Client: The target is the iron-molybdenum cofactor biosynthesis protein from candidate division WOR-3 bacterium, with this sequence: MIKKIATASEDGKVLSSHFGRAKGFVIIEVENSEIKSISFVPNSEPCGNHECDEYHGEHHSRGSKHERILKNLEGVDIVIAGGMGGAIYEELKRAGKQVFITDQRDIMEAIKLLLEGKLDNLEELLH
The starting design is a nanobody, numbered sequentially along its chain: QVQLQESGGGVVGPGGSLRLACAFSGRTDDIELSAWFRQTPGEERDFVAAIFEKFGFTSYGDFVEGRFTITRDNAKNTVNLQMNFLKPEDTADYYCAASQGESDIDNMDYWGQGTQVTVSS

Co-folded model of the target and the binder:
Amino acid sequence: MIKKIATASEDGKVLSSHFGRAKGFVIIEVENSEIKSISFVPNSEPCGNHECDEYHGEHHSRGSKHERILKNLEGVDIVIAGGMGGAIYEELKRAGKQVFITDQRDIMEAIKLLLEGKLDNLEELLH
Amino acid sequence: QVQLQESGGGVVGPGGSLRLACAFSGRTDDIELSAWFRQTPGEERDFVAAIFEKFGFTSYGDFVEGRFTITRDNAKNTVNLQMNFLKPEDTADYYCAASQGESDIDNMDYWGQGTQVTVSS
């Protein structure tokens, strides 16, 4: 069975402690503990700091930002981050995703621990 | 166009070591995935190891069990496979592969001609 894992990151290698504000997501597909593919999906800042196709003020509602994140993570089974807000955490879980908040800094190490069933979910790192 | 040429194959006894090299030539600046595969006649090709170049990640087939290491040598423009503790079941043709598109080991763009590794008991 293929599983899709998303990790929030600024540089593609280190887990971000700010899930919703990370530069993007590393999407990792795993089959039988073998990494089959890796891609990076940019997480655009809310409109107001950059060019957009649609007009938006610099002020975005929390719901609009979370909706964009959930769309970018469609089909993702597991989410790993160094931290995130409680609201998006609950929305991801409600969307059926397994979520791990971790103090691991390196994405590769976090993935290894996950695949071994040894990655803990540290809810005290929510903000 | 990217051209791949393997070298370093040969015959060794069980427990021995070999180092395979894959030399890249042509338009190599945008290679995103480099990999080694192996195949015995009449069998499906097996994934051995990969470097996801864009991300700096490595992946290994389950049978490797920590015995092989894939590395990039930028000075020589090669991707190398260090194989240690070789077993008779590692006997195969070893192929280098590369991709400029998506980083997906099931969709490689370029293949080398192969180099034979024989581990005789």
The structures here are modelled, and every verdict rests on how good the interface is predicted to be, not on measured binding.

Client: What does the swap of serine 103 to asparagine do to predicted affinity for the target?

Consultant: It leaves it about the same, so the starting design stays the working design. Ser103 sits in CDR3, where its backbone hydrogen-bonds to the backbone of the target's Ile38. Asn103 keeps that link and adds side-chain contact with Ile38. The extra contact brings no predicted gain, perhaps because a polar side chain has little to offer a greasy isoleucine.

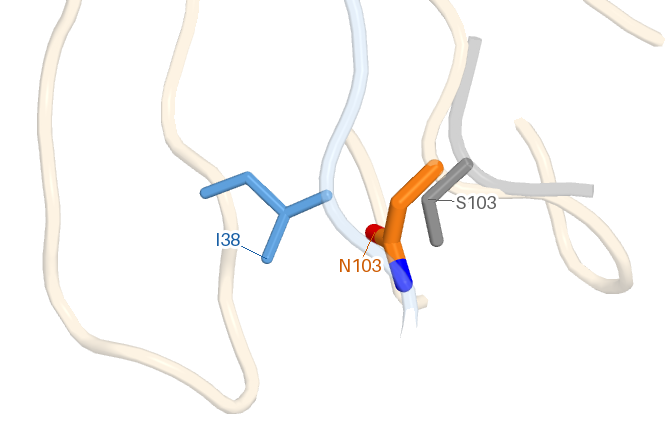
Serine 103 to asparagine, with the old side chain in gray, the new one in orange and the target's Ile38 in blue. Each close-up shows one of several predicted models, with close polar atoms joined by dashes; some don't hold up in repeat predictions, and the text doesn't count them.

Client: Does phenylalanine 55 to leucine reduce the binder's predicted affinity?

Consultant: Yes, by a large margin, and the swap is dropped. In the working design, Phe55 in CDR2 lies against the target's Ile38, Ser39 and Phe40. With Leu55 the model finds no reliable placement, so there are no new contacts to read. Leucine is still hydrophobic, but it is smaller and has no aromatic ring, which probably leaves this patch poorly covered.

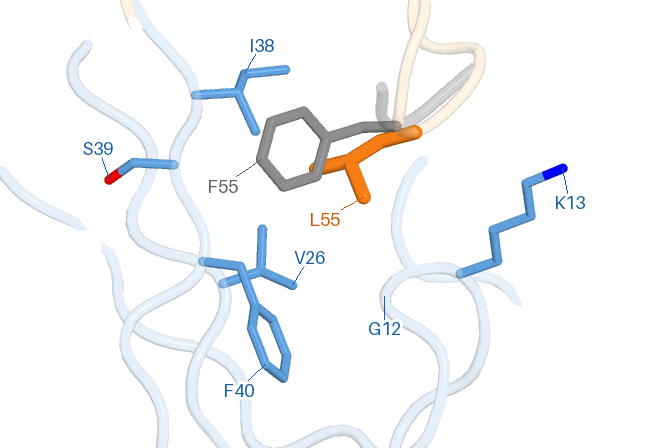
Phenylalanine 55 to leucine, shown with the target's Gly12, Lys13, Val26, Ile38, Ser39 and Phe40.

Client: Can the serine 103 to glycine mutant out-bind the working design?

Consultant: No, the prediction is roughly a tie, and the working design is unchanged. Ser103's backbone link to the target's Ile38 disappears, and Gly103 only grazes Ser37. Next door, the binder's Glu102 now touches Ser39, and its side chain hydrogen-bonds to the backbone of Phe40. Those new contacts may make up for the lost one.

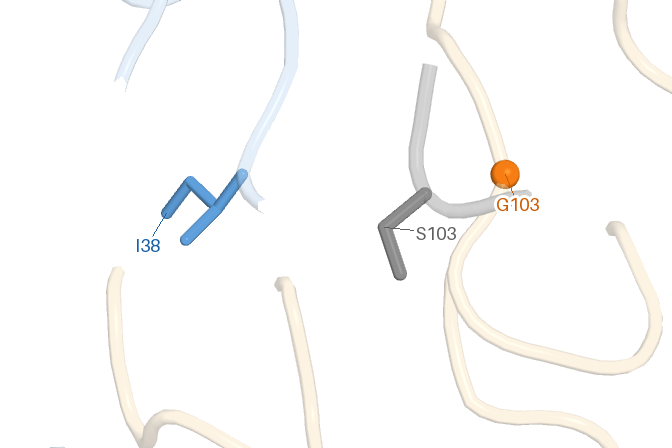
Serine 103 to glycine, shown with the target's Ile38.

Client: What is the expected effect on affinity of glycine 56 to tyrosine?

Consultant: It lowers it, so the glycine stays. Gly56 is in CDR2, between Phe55 and Phe57, and makes no steady contact with the target. Tyr56 could in principle add some, but the mutant has no dependable modelled pose. A likely reason is bulk: a large ring replaces a residue with no side chain at all, in the middle of a working loop.

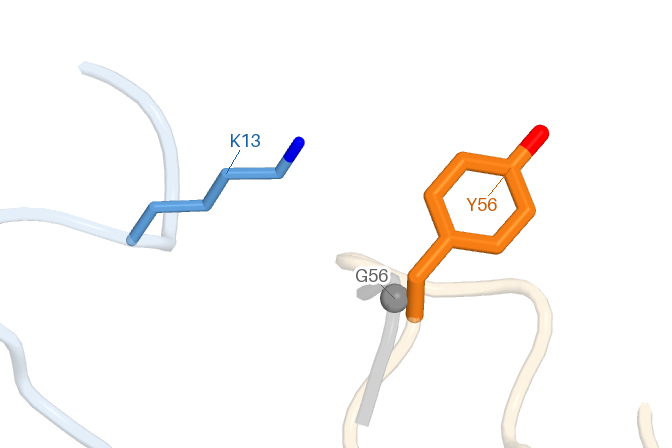
Glycine 56 to tyrosine, shown with the target's Lys13.

Client: Does phenylalanine 52 to leucine reduce predicted affinity?

Consultant: Yes, heavily, and it is not kept. Phe52, also in CDR2, covers a run of the target's strand: Ile35, Lys36, Ser37 and Ile38. The Leu52 mutant gives no pose worth trusting. Leucine keeps the greasy character but loses size and the flat ring, and that may be too little to span the same stretch.

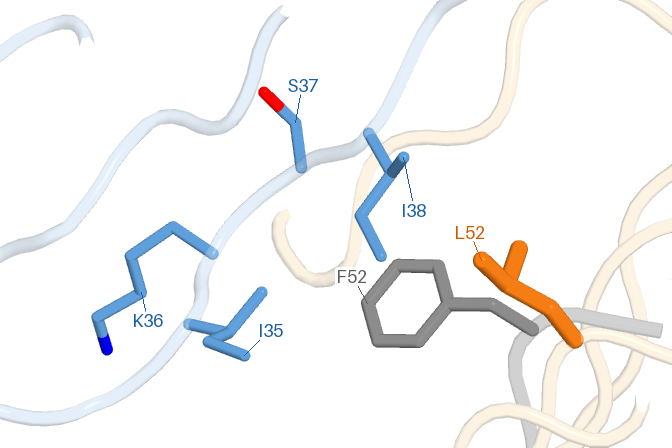
Phenylalanine 52 to leucine, with the variant laid onto the earlier design's pose beside the target's Ile35, Lys36, Ser37 and Ile38.

Client: Can the phenylalanine 52 to aspartate mutant beat the working design?

Consultant: No, it is predicted to fall far short, and Phe52 remains. The same four target residues, Ile35 to Ile38, lose their aromatic partner, and again the model cannot settle on a binding arrangement. Aspartate is small and charged, so it is presumably a poor match for the two isoleucines, whatever it might offer Lys36.

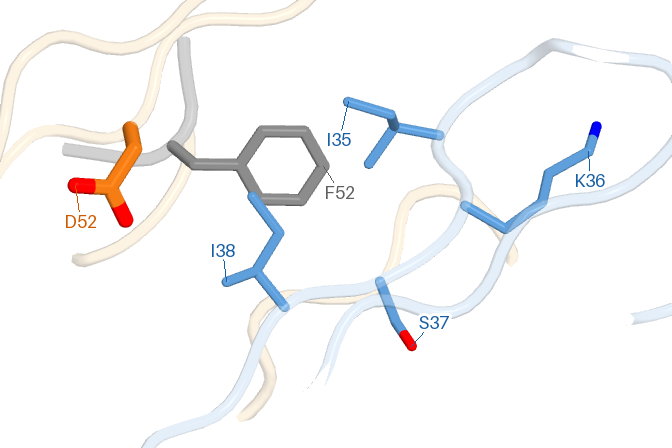
Phenylalanine 52 to aspartate, with the variant laid onto the earlier design's pose beside the target's Ile35, Lys36, Ser37 and Ile38.

Client: Back in CDR3, what does serine 103 to tyrosine do to predicted affinity?

Consultant: It cuts it sharply, so serine stays. The working design relies here on the backbone link between Ser103 and the target's Ile38, and with Tyr103 no credible pose emerges. Asparagine and glycine are both tolerated at this position, and both are much smaller than tyrosine. Size is therefore the likeliest problem.

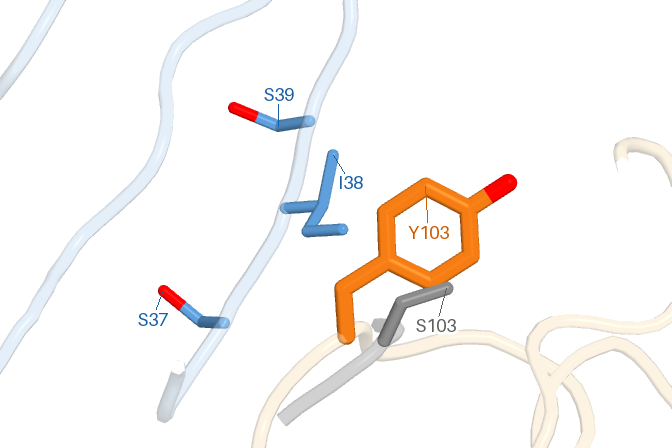
Serine 103 to tyrosine, with the variant laid onto the earlier design's pose beside the target's Ser37, Ile38 and Ser39.

Client: Does isoleucine 105 to tyrosine reduce the binder's predicted affinity?

Consultant: Yes, by a wide margin, and it is set aside. Ile105, in CDR3, pairs backbone to backbone with the target's Lys36, and its side chain rests against the same residue. The Tyr105 mutant has no pose firm enough to interpret. Tyrosine is bulkier and carries a polar hydroxyl, so it may not fit the space isoleucine fills.

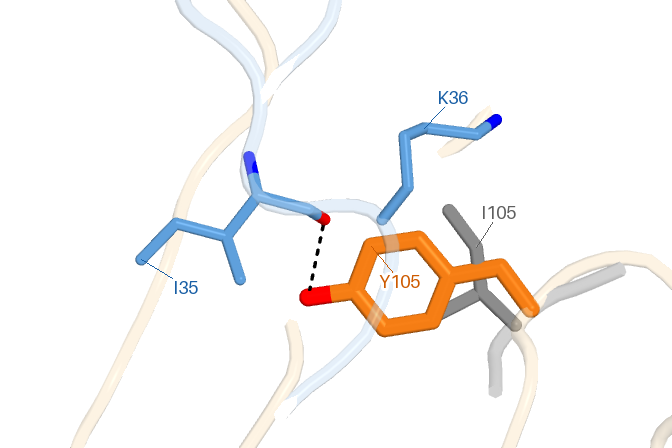
Isoleucine 105 to tyrosine, shown with the target's Ile35 and Lys36.

Client: Can phenylalanine 57 to serine out-bind the working design?

Consultant: No, it comes out about level and is not carried forward. Phe57, in CDR2, touches the target's Ile38, Ile107 and Met108, while Ser57 only brushes Ile35 and Met108. The binder's Asp62 also loses its backbone hydrogen bond to Glu34, though its negative charge no longer sits close to that glutamate's. Relief from that repulsion might offset some of the loss, but the contacts don't settle it.

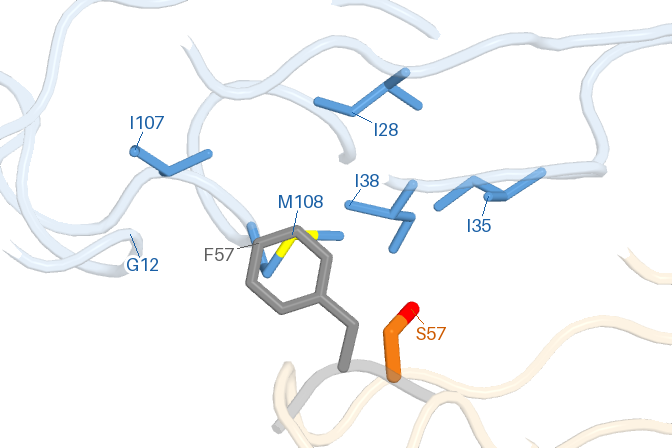
Phenylalanine 57 to serine, shown with the target's Gly12, Ile28, Ile35, Ile38, Ile107 and Met108.

Client: What does threonine 58 to leucine do to predicted affinity?

Consultant: It raises it, and this mutant becomes the working design. The contacts hardly say why. Thr58, in CDR2, only grazes the target's Met108, and Leu58 only grazes Ile35. Whatever the benefit is, it doesn't show up as a substantial new contact.

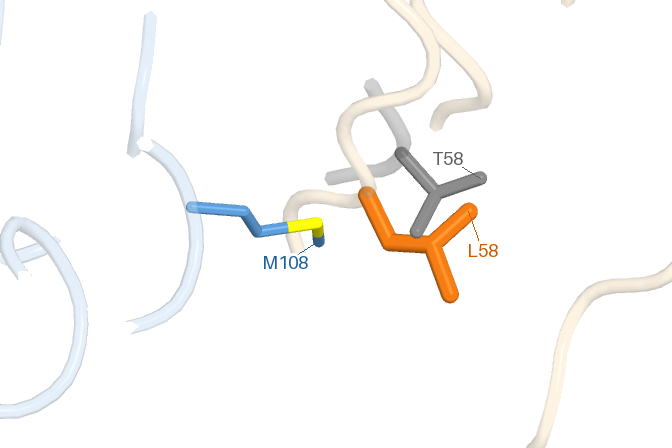
Threonine 58 to leucine, shown with the target's Met108.

Client: With Leu58 in place, does aspartate 104 to arginine reduce predicted affinity?

Consultant: No, it raises it, and the swap is carried forward alongside Leu58. Asp104, in CDR3, merely lies against the target's Ser37. Arg104 keeps that contact, adds a hydrogen bond to Ser37 and forms a salt bridge with Glu29. Charge is the probable reason: a positive side chain suits a spot near a glutamate, where a negative one has no such partner.

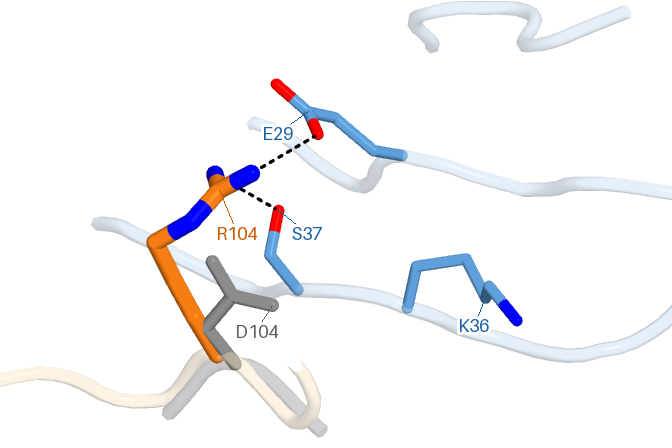
Aspartate 104 to arginine, shown with the target's Glu29, Lys36 and Ser37.

Client: Can phenylalanine 57 to leucine beat this new working design?

Consultant: No, it is predicted to be worse, so Phe57 stays. Phe57 now reaches the target's Ile28, Ile35, Ile38, Ile107, Met108 and Ile111, and Leu57 keeps only Ile38 and Met108. Asp62 loses its contacts with Glu34, while the binder's Phe47 gains one there. Thinner hydrophobic cover may contribute, but serine gave up more here and still tied, in an earlier design, so the contacts are not a full explanation.

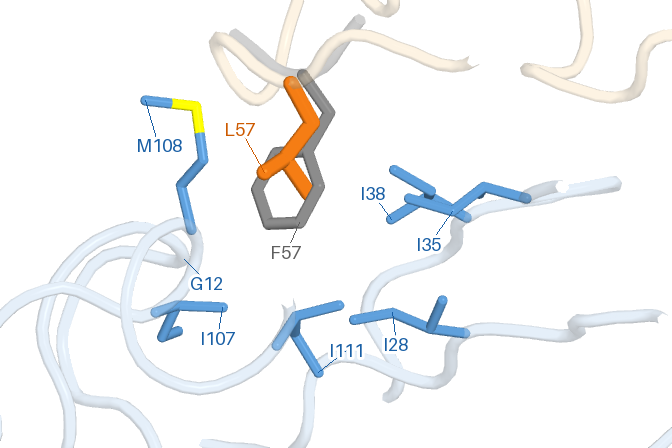
Phenylalanine 57 to leucine, shown with the target's Gly12, Ile28, Ile35, Ile38, Ile107, Met108 and Ile111.

Client: And phenylalanine 57 to isoleucine: what happens to predicted affinity?

Consultant: Very little, and the working design stands. Ile57 keeps the target's Ile38 and Met108 and gives up the other four residues, just as Leu57 does, yet it is level where leucine is worse. One difference is that no loss at Asp62 appears this time. Whether that accounts for the gap is unclear, since serine also disturbed Asp62 and still tied.

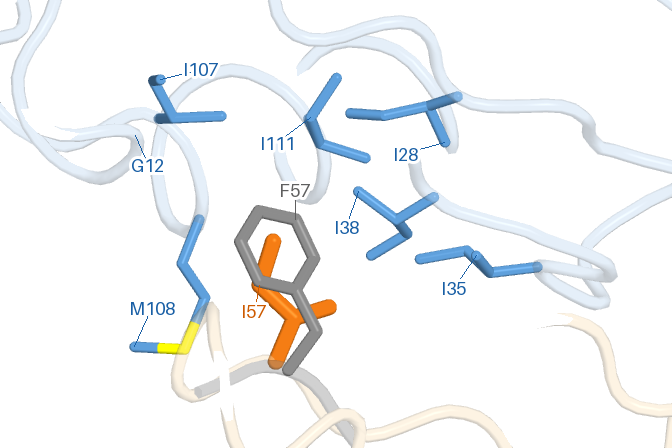
Phenylalanine 57 to isoleucine, shown with the target's Gly12, Ile28, Ile35, Ile38, Ile107, Met108 and Ile111.

Client: Does glycine 56 to serine reduce predicted affinity?

Consultant: Yes, it does, and the glycine is retained. Gly56 grazes the target's Met108, and Ser56 grazes Lys13 instead, so little changes at the site itself. The losses are nearby: Phe52 no longer covers Lys36, and Ser59 no longer rests against Ile35. Even a small side chain here may disturb the neighbours, which would also fit the poor result with tyrosine.

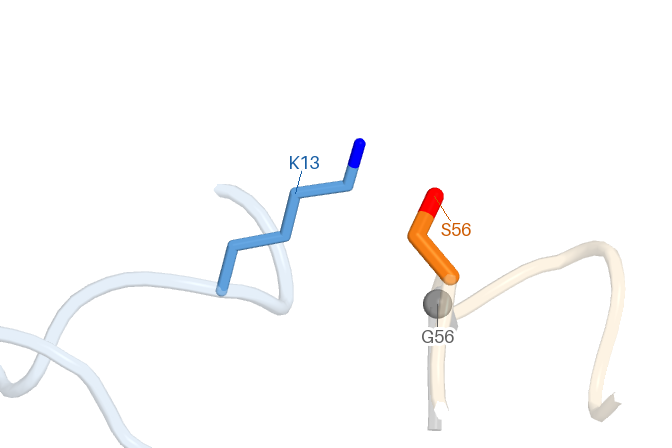
Glycine 56 to serine, shown with the target's Lys13.

Client: Can the phenylalanine 57 to methionine mutant out-bind the working design?

Consultant: Yes, it is predicted to, and it becomes the working design, joining Leu58 and Arg104. Met57 keeps the target's Ile28, Ile38, Ile107 and Met108, letting go of Ile35 and Ile111. That is more than leucine or isoleucine holds. A long, flexible, nonpolar side chain plausibly suits this greasy pocket, although Phe57 touched even more of it, so contact count alone isn't the answer.

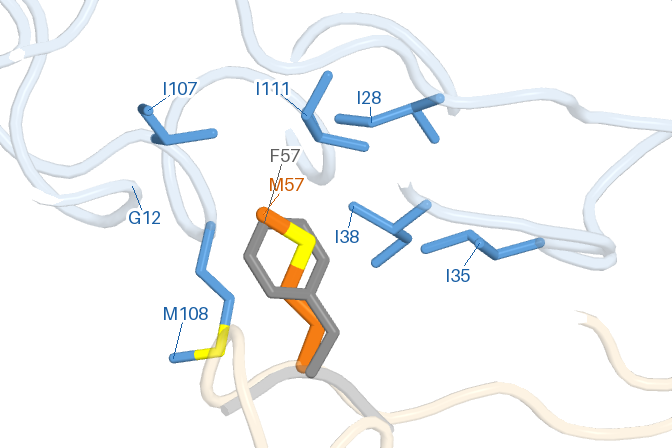
Phenylalanine 57 to methionine, shown with the target's Gly12, Ile28, Ile35, Ile38, Ile107, Met108 and Ile111.

Client: What does serine 103 to arginine do to predicted affinity now?

Consultant: It lowers it, and serine stays. Arg103 keeps the backbone pairing with the target's Ile38 and adds a side-chain hydrogen bond to that residue's backbone. Phe47 also gains contact with Glu34. Against that, Phe52 loses Lys36, Phe55 loses Ser39 and Asp62 loses a hydrogen bond to Asn32. As with tyrosine, a large side chain here probably costs more than it brings.

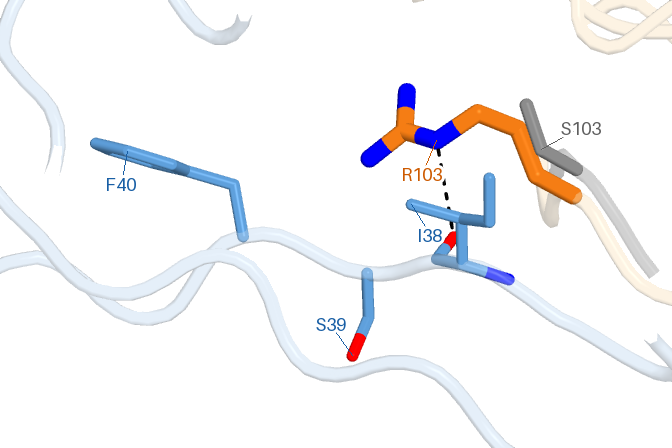
Serine 103 to arginine, shown with the target's Ile38, Ser39 and Phe40.

Client: Does leucine 58 to asparagine reduce predicted affinity?

Consultant: No, it leaves it much as it is, so Leu58 is kept. Both side chains only graze the target's Ile35. A polar residue matching a greasy one suggests that leucine's gain over threonine did not come from hydrophobic contact with the target.

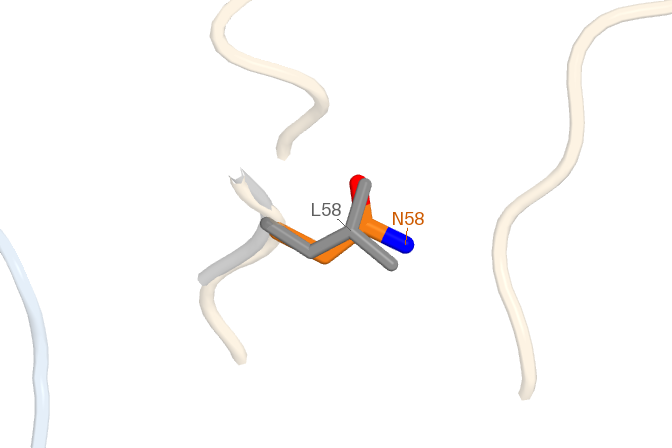
Leucine 58 to asparagine, with no target residue close enough to be drawn.

Client: Last, can phenylalanine 52 to isoleucine beat the working design?

Consultant: No, it falls far short on prediction, and Phe52 stays. Its cover over the target's Ile35, Lys36, Ser37 and Ile38 is replaced by a mutant with no trustworthy pose. Isoleucine is hydrophobic, as leucine is, and both fail badly, so greasiness alone seems insufficient. The aromatic ring looks like the missing feature.

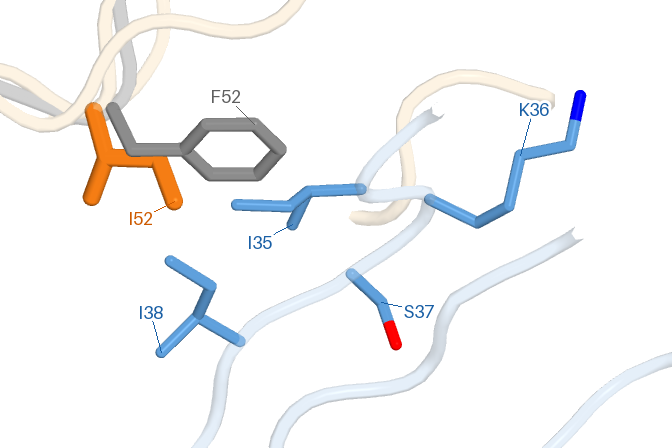
Phenylalanine 52 to isoleucine, with the variant laid onto the earlier design's pose beside the target's Ile35, Lys36, Ser37 and Ile38.

Client: Which design is best overall?

Consultant: The one carrying leucine 58, arginine 104 and methionine 57. It is predicted to be far better than the start, with moderate confidence in its modelled interface. Its sequence: QVQLQESGGGVVGPGGSLRLACAFSGRTDDIELSAWFRQTPGEERDFVAAIFEKFGMLSYGDFVEGRFTITRDNAKNTVNLQMNFLKPEDTADYYCAASQGESRIDNMDYWGQGTQVTVSS

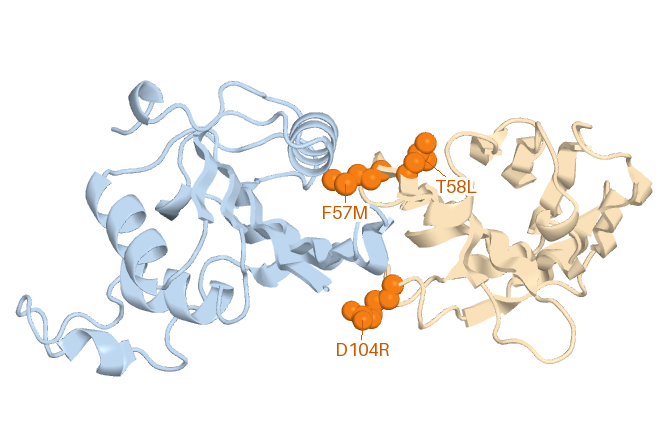
The whole final complex, with the target in pale blue, the binder in pale orange and the side chains that differ from the start as orange spheres.

Client: So what does this target want from a binder?

Consultant: The predictions favor a binder that lines up along the target's strand from Glu34 to Phe40. Positions 52 and 55 carry much of that and call for phenylalanine: every replacement tried, three at 52 and one at 55, is far worse. Position 57 faces Ile28, Ile38, Ile107 and Met108 and favors methionine, though it is more forgiving, with serine and isoleucine level with phenylalanine and only leucine worse.

In CDR3, position 104 favors arginine, which can pair with Glu29. Position 103 should stay small: asparagine and glycine tie with serine, while arginine and tyrosine lose. Isoleucine suits position 105 beside Lys36, though only tyrosine was tried against it. Position 56 is best left as glycine, since both serine and tyrosine do worse. At 58, leucine improves on threonine and asparagine matches it, for reasons the contacts don't reveal.

What to avoid is bulk at 56 or 103, and the loss of either aromatic ring at 52 or 55.